# Editing a minibinder against a Bacillota acyltransferase

The site on this acyltransferase from Bacillota poses a problem of mixed chemistry. Greasy leucines, isoleucines and tryptophans lie among positively charged arginines, so a binder must cover nonpolar surface while accommodating the charges beside it. The starting design is a helical minibinder of 69 residues. All structures here are computed, and every verdict on binding is a prediction drawn from the modelled interface rather than a measurement.

Target sequence: MEKLMRLYRINYIQKSQWGGIRNRLYSVLLNAENIKIGWNIHIDNINNIFIKRNVLINSWCKFITGGSPKDIAITIGENSFLGPNCLLTTVTHEIGNSDQRAGVNLYKSIKIDEGCWLGANVTVLPGVTIGKGCIVGAGSLVNKSLEENYMYAGVPARKIKYLGDK

Starting binder: SSLDEKIIEYYHEAFKEAVGDENITLREFSYVLINAEDILRENDPEEALEKLEEFFKTDEARELLEEIR

Modelled complex:
């Protein structure tokens, strides 16, 4: 006990606030190598989230899957970077009558392909695939799938320019 | 690091003992510990250890274990 606590205190002082331990726990939990996870991440159901190697997820990102079936997932492809406070949700509703617009629950997967860079406060809606190597500007709303290797931005996100495939 | 791994191993074994289940995997334990990370963040190391050991005995910890299984 005392020996372990001494080792823990040394590690805490040197690396501050569990950084290395948290990254290791998340790597084990998500079965992914070399991932970095910021503070205050919200994950509804860990079994619906798939994060590949070399992914960085900044603080305050939220992954909302609600009651999604097992085959509905959020996947973050390798080498992708998510800025702080991004929101990814697989949950929506059928449009109901004017008495209750939020109808029956709908669930659609989200896929962020490899090498993407999402800025801060990006919202990704159900059913979206963000193609390989995209940049999505901070504050954008991604309500439709994005073709690979482009920069997008805005509410809703729109194509800004081609970035190349190299 | 090897230090981080030793700390994780210690708590993993403590959780197995608290639950009485030697088959708890590292992944299952990681899920439970991550869901209690505020204990680690908000307390000094000695206080955090005591609170984690108490948390491991709670119905909440057992529910988390069943959730990930």
């Amino acid at each position: 006990m005392e020996k372990l606590m001494r080792l823990y205190r040394i590690n805490y002082i040197q690396k501050s606030q569990w950084g290395g331990i948290r990254n290791r726990l998340y790597s084990v939990l998500l079965n992914a190598e070399n991932i970095k996870i910021g503070w205050n991440i919200h994950i509804d159901n860990i079994n619906n989230i798939f994060i590949k190697r070399n992914v960085l997820i900044n603080s305050w990102c939220k992954f909302i899957t609600g009651g999604s079936p097992k085959d509905i997932a959020i996947t973050i492809g390798e080498n992708s970077f998510l800025g702080p406070n991004c929101l990814l949700t697989t949950v929506t509703h059928e449009i109901g009558n004017s008495d209750q617009r939020a109808g029956v629950n709908l669930y659609k997967s989200i896929k962020i392909d490899e090498g993407c860079w999402l800025g801060a406060n990006v919202t990704v809606l159900p059913g979206v695939t963000i193609g390989k190597g995209c940049i999505v500007g901070a504050g954008s709303l991604v309500n439709k799938s994005l073709e690979e290797n482009y920069m997008y931005a805005g509410v809703p996100a729109r194509k800004i320019k081609y970035l190349g495939d190299k | 690091s090897s230090l981080d791994e030793k700390i994780i191993e210690y708590y993993h074994e403590a959780f197995k003992e608290a639950v009485g289940d030697e088959n708890i995997t590292l992944r299952e334990f990681s899920y439970v510990l991550i869901n209690a990370e505020d204990i680690l963040r908000e307390n000094d190391p000695e206080e955090a250890l005591e609170k984690l050991e108490e948390f491991f005995k709670t119905d909440e910890a057992r529910e988390l274990l069943e959730e990930i299984r």

Each mutant is made from the running best and compared with it. Edits always refer to the binder.

1. The first mutant combines p.Glu5Trp and p.Ser30Ala. Glu5, in helix 1, forms a salt bridge with target Arg24, while Ser30, in helix 2, rests against target Leu25. The pair may render the binder more potent at binding the target, by prediction, and becomes the running best. Trp5 lies against target Arg24 and Val28, binder Asp4 takes over the salt bridge, and Ala30 stays on Leu25. Both edits plausibly suit nonpolar surface, though this mutant cannot divide the credit.

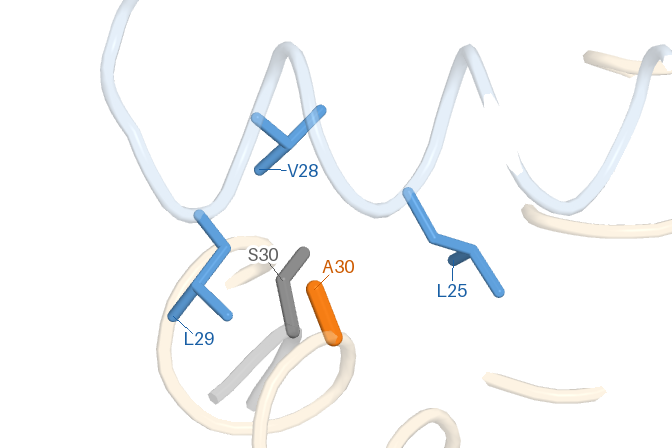
The p.Ser30Ala edit near target Leu25, Val28 and Leu29, with the old side chain gray, the new one orange and target residues blue. Dashes in these pictures mark polar contacts in a single prediction; some don't hold up in repeat predictions, and the text doesn't count them.

2. Next, p.Ala30Met lengthens the small side chain facing target Leu25. When binding is examined, the computed result is a loss relative to the running best. Met30 reaches target Val28 and Leu29 as well, but binder Ile8 leaves Leu25 and binder Leu26 leaves Val28. Methionine seems to crowd out neighbors that already cover this patch.

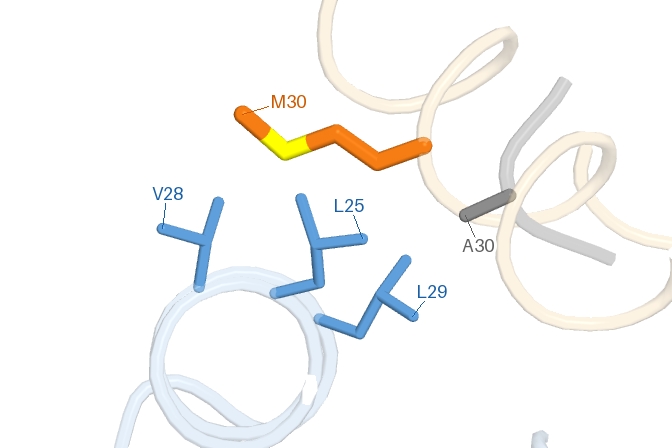
The p.Ala30Met edit with target Leu25, Val28 and Leu29.

3. In helix 1, p.Tyr10Asp replaces a ring that leans on target Arg9 and hydrogen-bonds to it. Predicted binding stays about where it was, and the edit is not kept. Asp10 still touches Arg9, without the hydrogen bond or a salt bridge. That tyrosine bond apparently contributes little, or new contacts from binder Tyr11 and Leu49 make up for it.

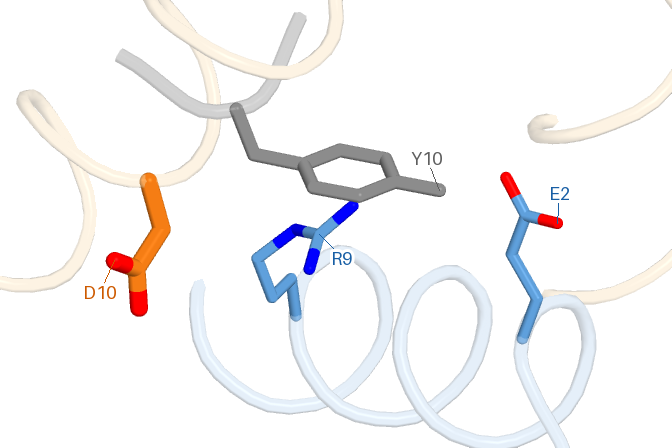
The p.Tyr10Asp edit with target Glu2 and Arg9.

4. The edit p.Leu40Ile moves a branch point in a helix 2 side chain that touches target Trp18. It may make the binder more potent, according to the model, and is carried forward. Ile40 keeps Trp18, adds target Ile13 and hydrogen-bonds through its backbone to target Gln14. The two isomers are similarly greasy, so shape is the likely explanation.

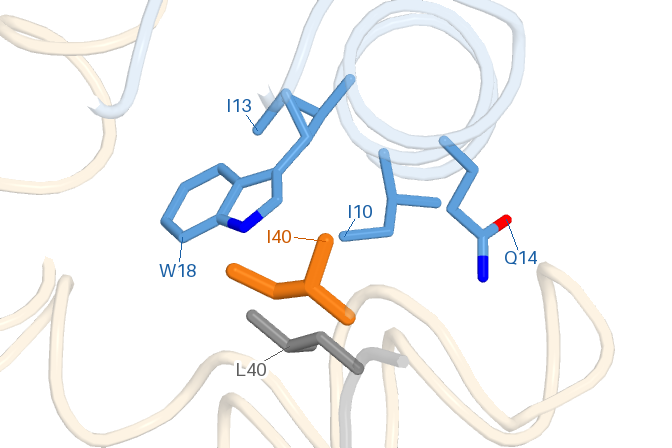
The p.Leu40Ile edit with target Ile10, Ile13, Gln14 and Trp18.

5. This mutant pairs p.Leu52Glu in helix 3 with p.Ile68Lys in helix 4. Leu52 only grazes target Ile10, whereas Ile68 sits against target Leu29 and Ile46. The modelled result for binding is a large loss. The binder shifts, Glu52 merely brushes target Tyr8, and Lys68 retains only Ile46. Charge may be unwelcome on that greasy patch, or either edit may disturb the binder's own helical packing.

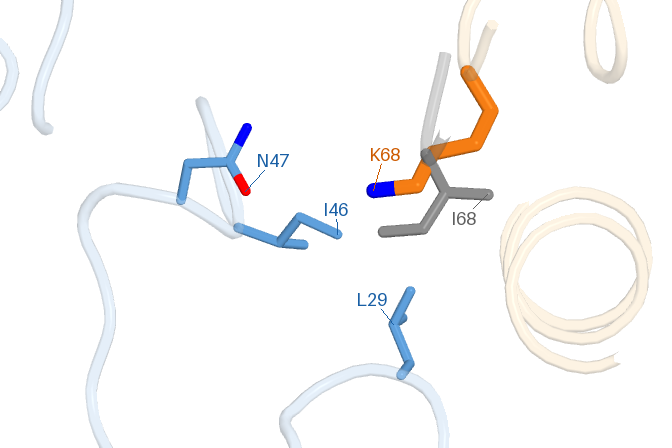
The p.Ile68Lys edit with target Leu29, Ile46 and Asn47.

6. Here p.Ile40Leu accompanies p.Glu53Lys. Ile40 spans target Ile13 and Trp18, and Glu53, in helix 3, forms a salt bridge with target Arg6. Predicted binding goes down sharply. The binder settles differently, Leu40 holds only Trp18, and Lys53 finds no stable partner. Undoing the gain of mutant 4 probably accounts for some of the loss, and the broken salt bridge may add to it.

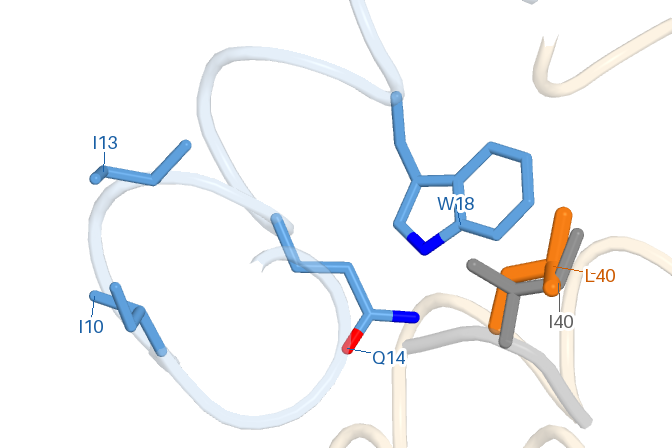
The p.Ile40Leu edit with target Ile10, Ile13, Gln14 and Trp18.

7. Helix 2 receives p.Tyr31Arg and p.Glu37Gln. Tyr31 covers target Leu29 and Ile46, while Glu37 lies among target Trp18, Arg22 and Trp39, hydrogen-bonding to Trp18 and pairing with the arginine's charge. These edits are predicted to leave the binder far less potent. In a shifted pose, Arg31 loses Ile46, and Gln37 keeps its neighbors but not the salt bridge. Adding charge at a nonpolar spot and removing it beside an arginine could each be costly.

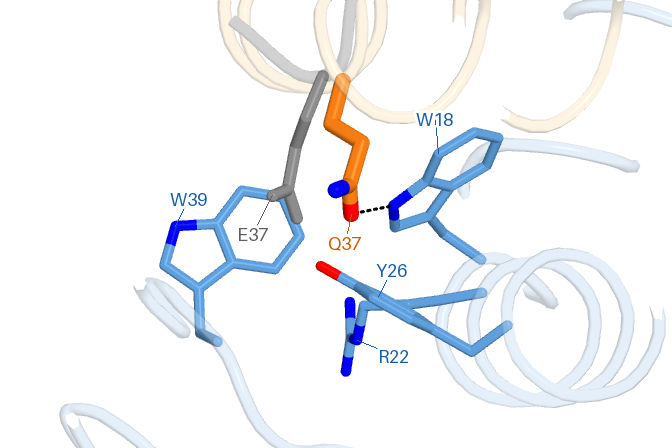
The p.Glu37Gln edit with target Trp18, Arg22, Tyr26 and Trp39.

8. The next edits are p.Arg41His and p.Glu53Lys. Arg41, in helix 2, lies against target Trp18 and Trp39, and Glu53 pairs with target Arg6. For binding, the computed result is rough parity with the running best, which stays in place. The binder moves, and His41 keeps Trp39, loses Trp18 and gains a backbone hydrogen bond to target Lys15. Lys53 again has no lasting contact, so the Arg6 bridge looks dispensable, unless histidine compensates for it.

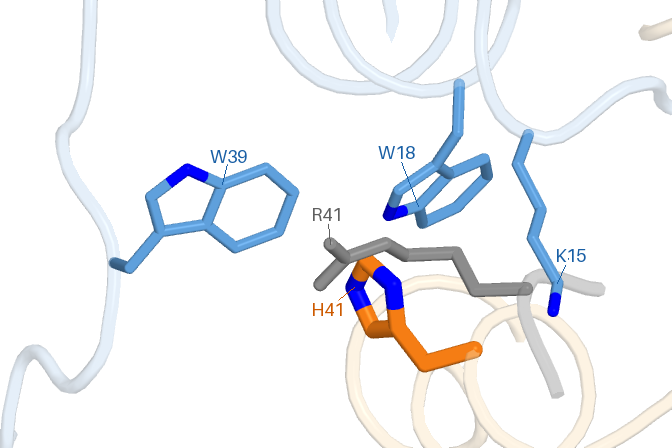
The p.Arg41His edit with target Lys15, Trp18 and Trp39.

9. With p.Leu26Met and p.Ile40Lys, helix 2 changes at Leu26, which touches target Val28, and at Ile40, which touches target Ile13 and Trp18. Binding is expected to fall steeply. Met26 preserves its contact, but Lys40 loses Ile13, and binder Leu33 and Glu37 come away from Trp18. A flexible, charged lysine in this nonpolar spot is the likelier cause, though it is not tested alone.

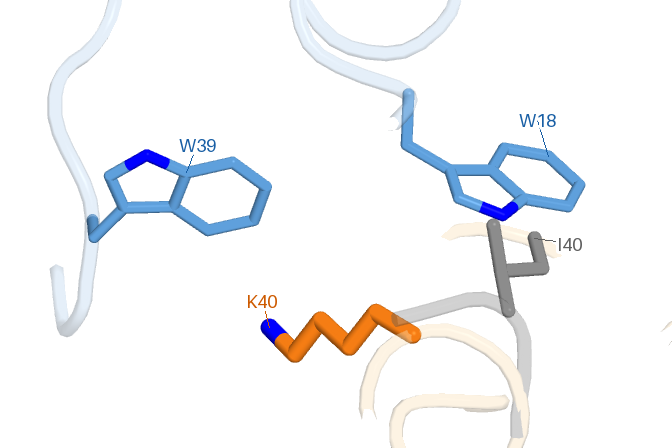
The p.Ile40Lys edit with target Trp18 and Trp39, the old binder laid onto the new pose.

10. This mutant carries p.Tyr10Phe and p.Asp44Ser. Tyr10 hydrogen-bonds to target Arg9, and Asp44, in a loop, has only a glancing contact with target Gln14. The pair may render the binder more potent, in the model, and becomes the running best. Phe10 now lies against target Glu2, Met5, Arg6 and Asn11, binder Tyr11 hydrogen-bonds to the backbone of Asn11, and Ser44 has no steady contact. Losing the hydroxyl may let the ring settle more snugly, but the serine could also contribute.

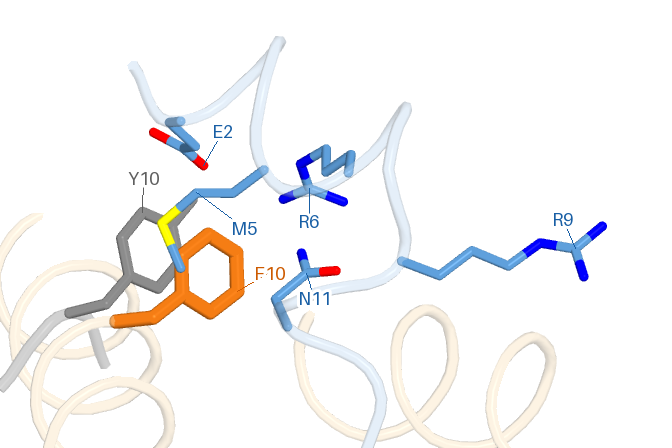
The p.Tyr10Phe edit with target Glu2, Met5, Arg6, Arg9 and Asn11.

11. Now p.Ile40Leu is joined by p.Leu49Phe. Ile40 contacts target Ile13 and Trp18, and Leu49, in helix 3, contacts target Tyr12. The prediction for binding is a large loss relative to the running best. Leu40 gives up Ile13, Phe49 leaves Tyr12 and scarcely reaches target Arg6, and binder Phe10 and Tyr11 let go of target Asn11. The bulkier ring may fit poorly, but leucine at position 40 is already a predicted handicap.

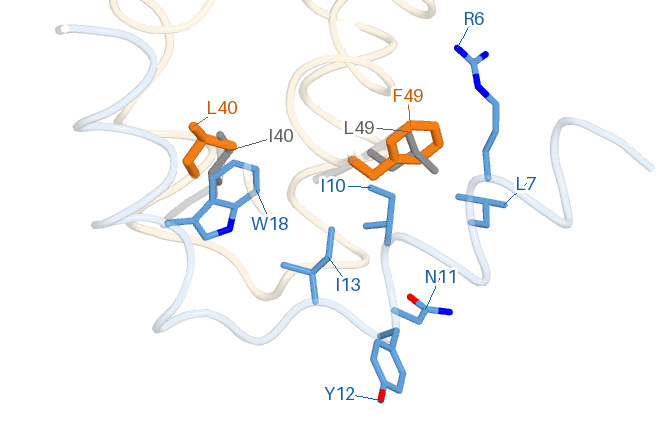
The p.Ile40Leu and p.Leu49Phe edits with target residues including Arg6, Tyr12, Ile13 and Trp18.

12. Together, p.Trp5Glu and p.Ile40Leu restore starting residues where Trp5 covers target Arg24 and Val28 and Ile40 covers target Ile13 and Trp18. Computed binding goes down by a wide margin. Glu5 regains its salt bridge to Arg24, but the edited positions no longer reach Val28 or Ile13. The ion pair seemingly cannot replace the lost nonpolar contacts.

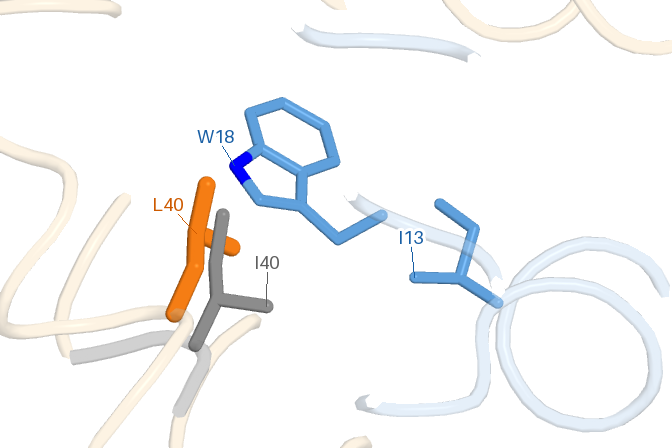
The p.Ile40Leu edit with target Ile13 and Trp18.

13. On its own, p.Trp5Glu removes the indole ring from target Arg24 and Val28. The model suggests that it renders the binder less potent. Glu5 pairs with Arg24 and misses Val28. This isolates a preference for tryptophan, probably because its broad ring covers both an arginine and a nonpolar neighbor, while binder Asp4 already supplies a countercharge.

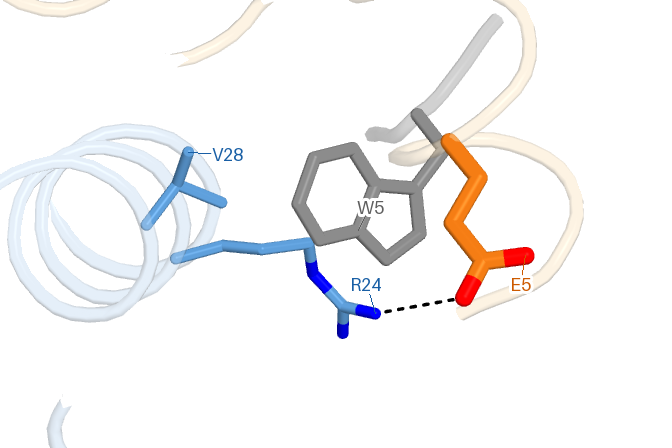
The p.Trp5Glu edit with target Arg24 and Val28.

14. The next pair is p.Asp4Phe and p.Arg27Lys. Asp4, in helix 1, touches target Ile21 and forms the bridge to Arg24, while Arg27, in helix 2, hydrogen-bonds to target Asn47 and the backbone of Leu29. The computed result is a large loss in binding. Phe4 still touches Ile21 and Arg24, and Lys27 still touches Leu29, but those polar bonds vanish. Phenylalanine offers no charge and lysine lacks arginine's forked tip, so either could be responsible.

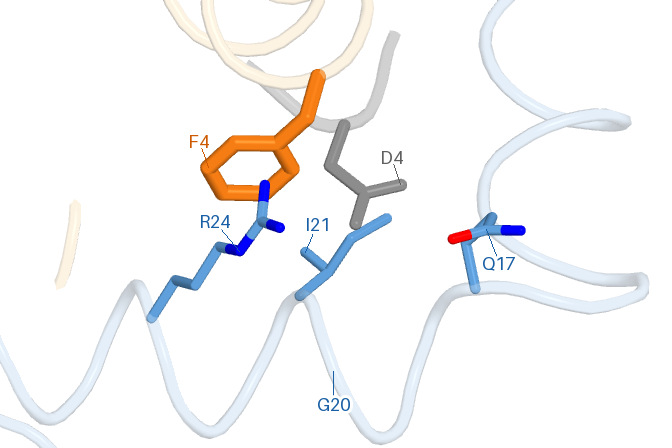
The p.Asp4Phe edit with target Gln17, Gly20, Ile21 and Arg24.

15. Here p.Tyr31Trp enlarges the ring on target Leu29 and Ile46, and p.Ile40Val shortens the side chain on target Ile13 and Trp18. Predicted binding goes down. Trp31 keeps its partners and adds target Ile43, while Val40 loses Ile13. Any benefit from the larger ring appears too small to offset the shorter side chain.

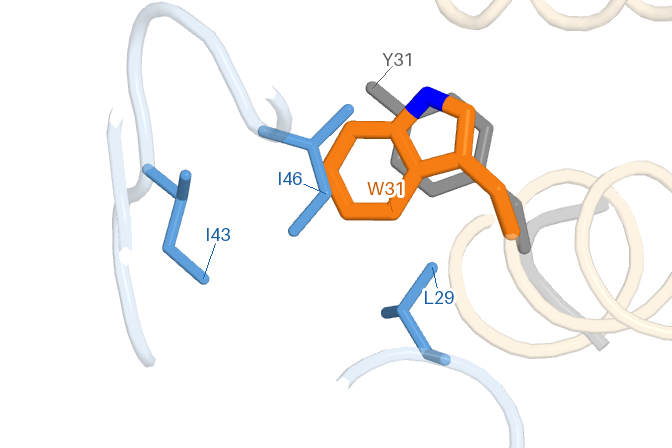
The p.Tyr31Trp edit with target Leu29, Ile43 and Ile46.

16. Taken alone, p.Ile40Val trims one carbon from the residue spanning target Ile13 and Trp18. It may leave the binder far less potent, by prediction. Val40 holds only Trp18, binder Arg41 slips off that ring, and binder Phe10 and Tyr11 lose target Asn11. Valine branches like isoleucine, so reach seems to matter too. The milder loss in mutant 15 hints that Trp31 partly compensates.

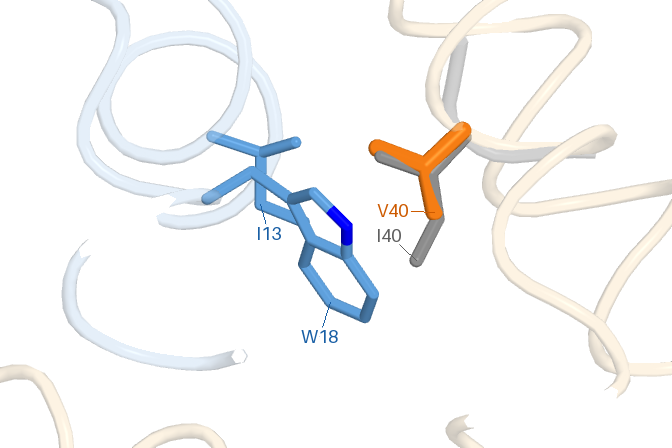
The p.Ile40Val edit with target Ile13 and Trp18.

17. This mutant combines p.Glu37Gln and p.Arg41Gly. Both old residues lie against target Trp18 and Trp39, and Glu37 also forms a salt bridge with target Arg22. The modelled outcome for binding is a large loss. The binder is displaced, Gln37 keeps Trp18 and hydrogen-bonds to Arg22 but leaves Trp39, and Gly41 makes no consistent contact. Lost charge pairing, uncovered rings and glycine's tendency to loosen helices are all plausible causes.

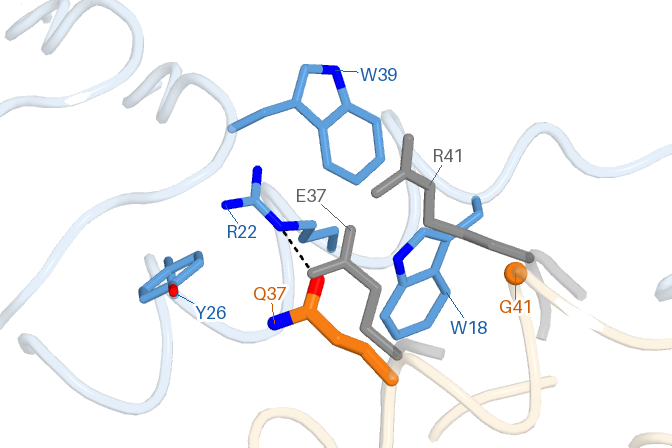
The p.Glu37Gln and p.Arg41Gly edits with target Trp18, Arg22, Tyr26 and Trp39.

18. In helix 2, p.Leu33Ile accompanies p.Ile40Val. Leu33 sits against target Trp18 and Leu25, and Ile40 against target Ile13 and Trp18. Binding is predicted to go down. Ile33 keeps the same partners, while Val40 trades Ile13 for target Gln14. The loss is smaller than with valine alone, for reasons the contacts leave unclear.

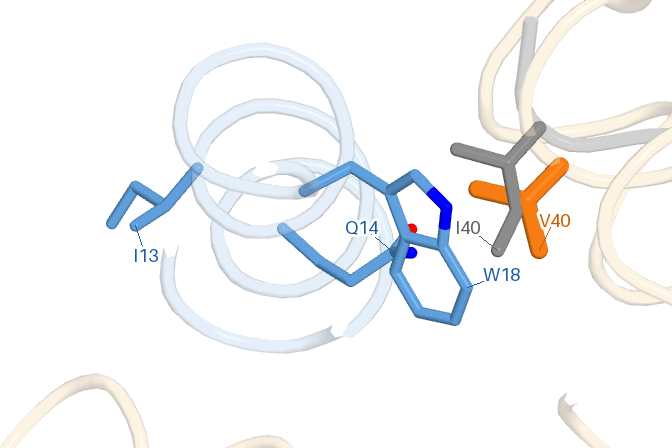
The p.Ile40Val edit with target Ile13, Gln14 and Trp18.

19. The edit p.Leu26Arg puts a charge where leucine meets target Val28. It is expected to render the binder less potent than the running best. Arg26 still touches Val28, but binder Phe10 and Tyr11 lose target Asn11, and binder Pro45 loses target Tyr12. Arginine probably suits a valine neighbor less well, although the local contact does not explain these distant changes.

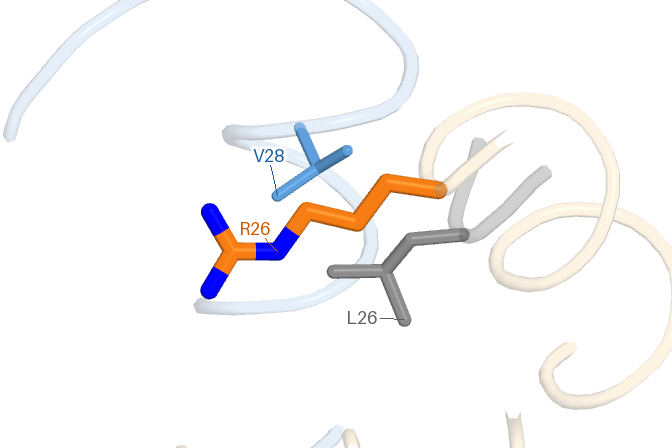
The p.Leu26Arg edit with target Val28.

The best design overall is mutant 10, which carries p.Glu5Trp, p.Tyr10Phe, p.Ser30Ala, p.Leu40Ile and p.Asp44Ser. Its interface is modelled with confidence, and it is predicted to bind far better than the starting design.

Final binder: SSLDWKIIEFYHEAFKEAVGDENITLREFAYVLINAEDIIRENSPEEALEKLEEFFKTDEARELLEEIR

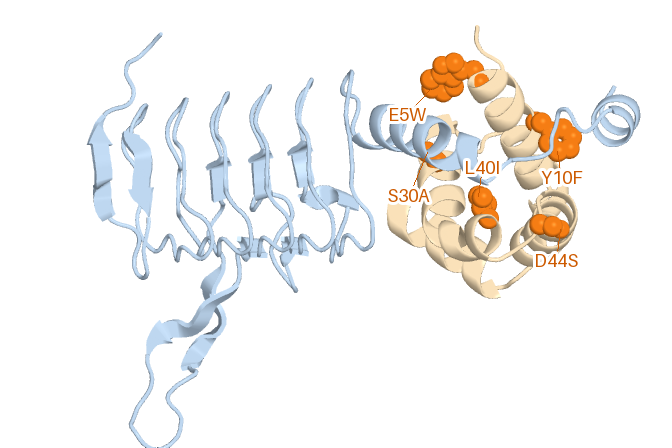
The whole final complex, with the target pale blue, the binder pale orange and side chains that differ from the start shown as orange spheres.

For this target, the predictions favor closely fitted nonpolar side chains supported by well-placed polar bonds. The clearest preferences are binder Ile40, spanning target Ile13 and Trp18, and binder Trp5, covering target Arg24 and Val28. Position 30 does better with alanine than methionine against target Leu25, and position 26 with leucine than arginine against target Val28.

Evidence from paired edits is less direct. It favors binder Phe10 near target Met5, an aromatic ring at position 31 over target Leu29 and Ile46, and nonpolar residues at positions 49 and 68, as with the original leucine and isoleucine. It also supports keeping binder Asp4 and Glu37 opposite target Arg24 and Arg22, binder Arg27 within hydrogen-bonding reach of target Asn47 and the Leu29 backbone, and a substantial side chain at position 41 against target Trp39.

The predictions argue against leucine, valine or lysine at position 40, extra bulk at position 30, and new charges on the greasy patches. An added contact or salt bridge is not enough in itself, since it may come at the expense of packing already in place.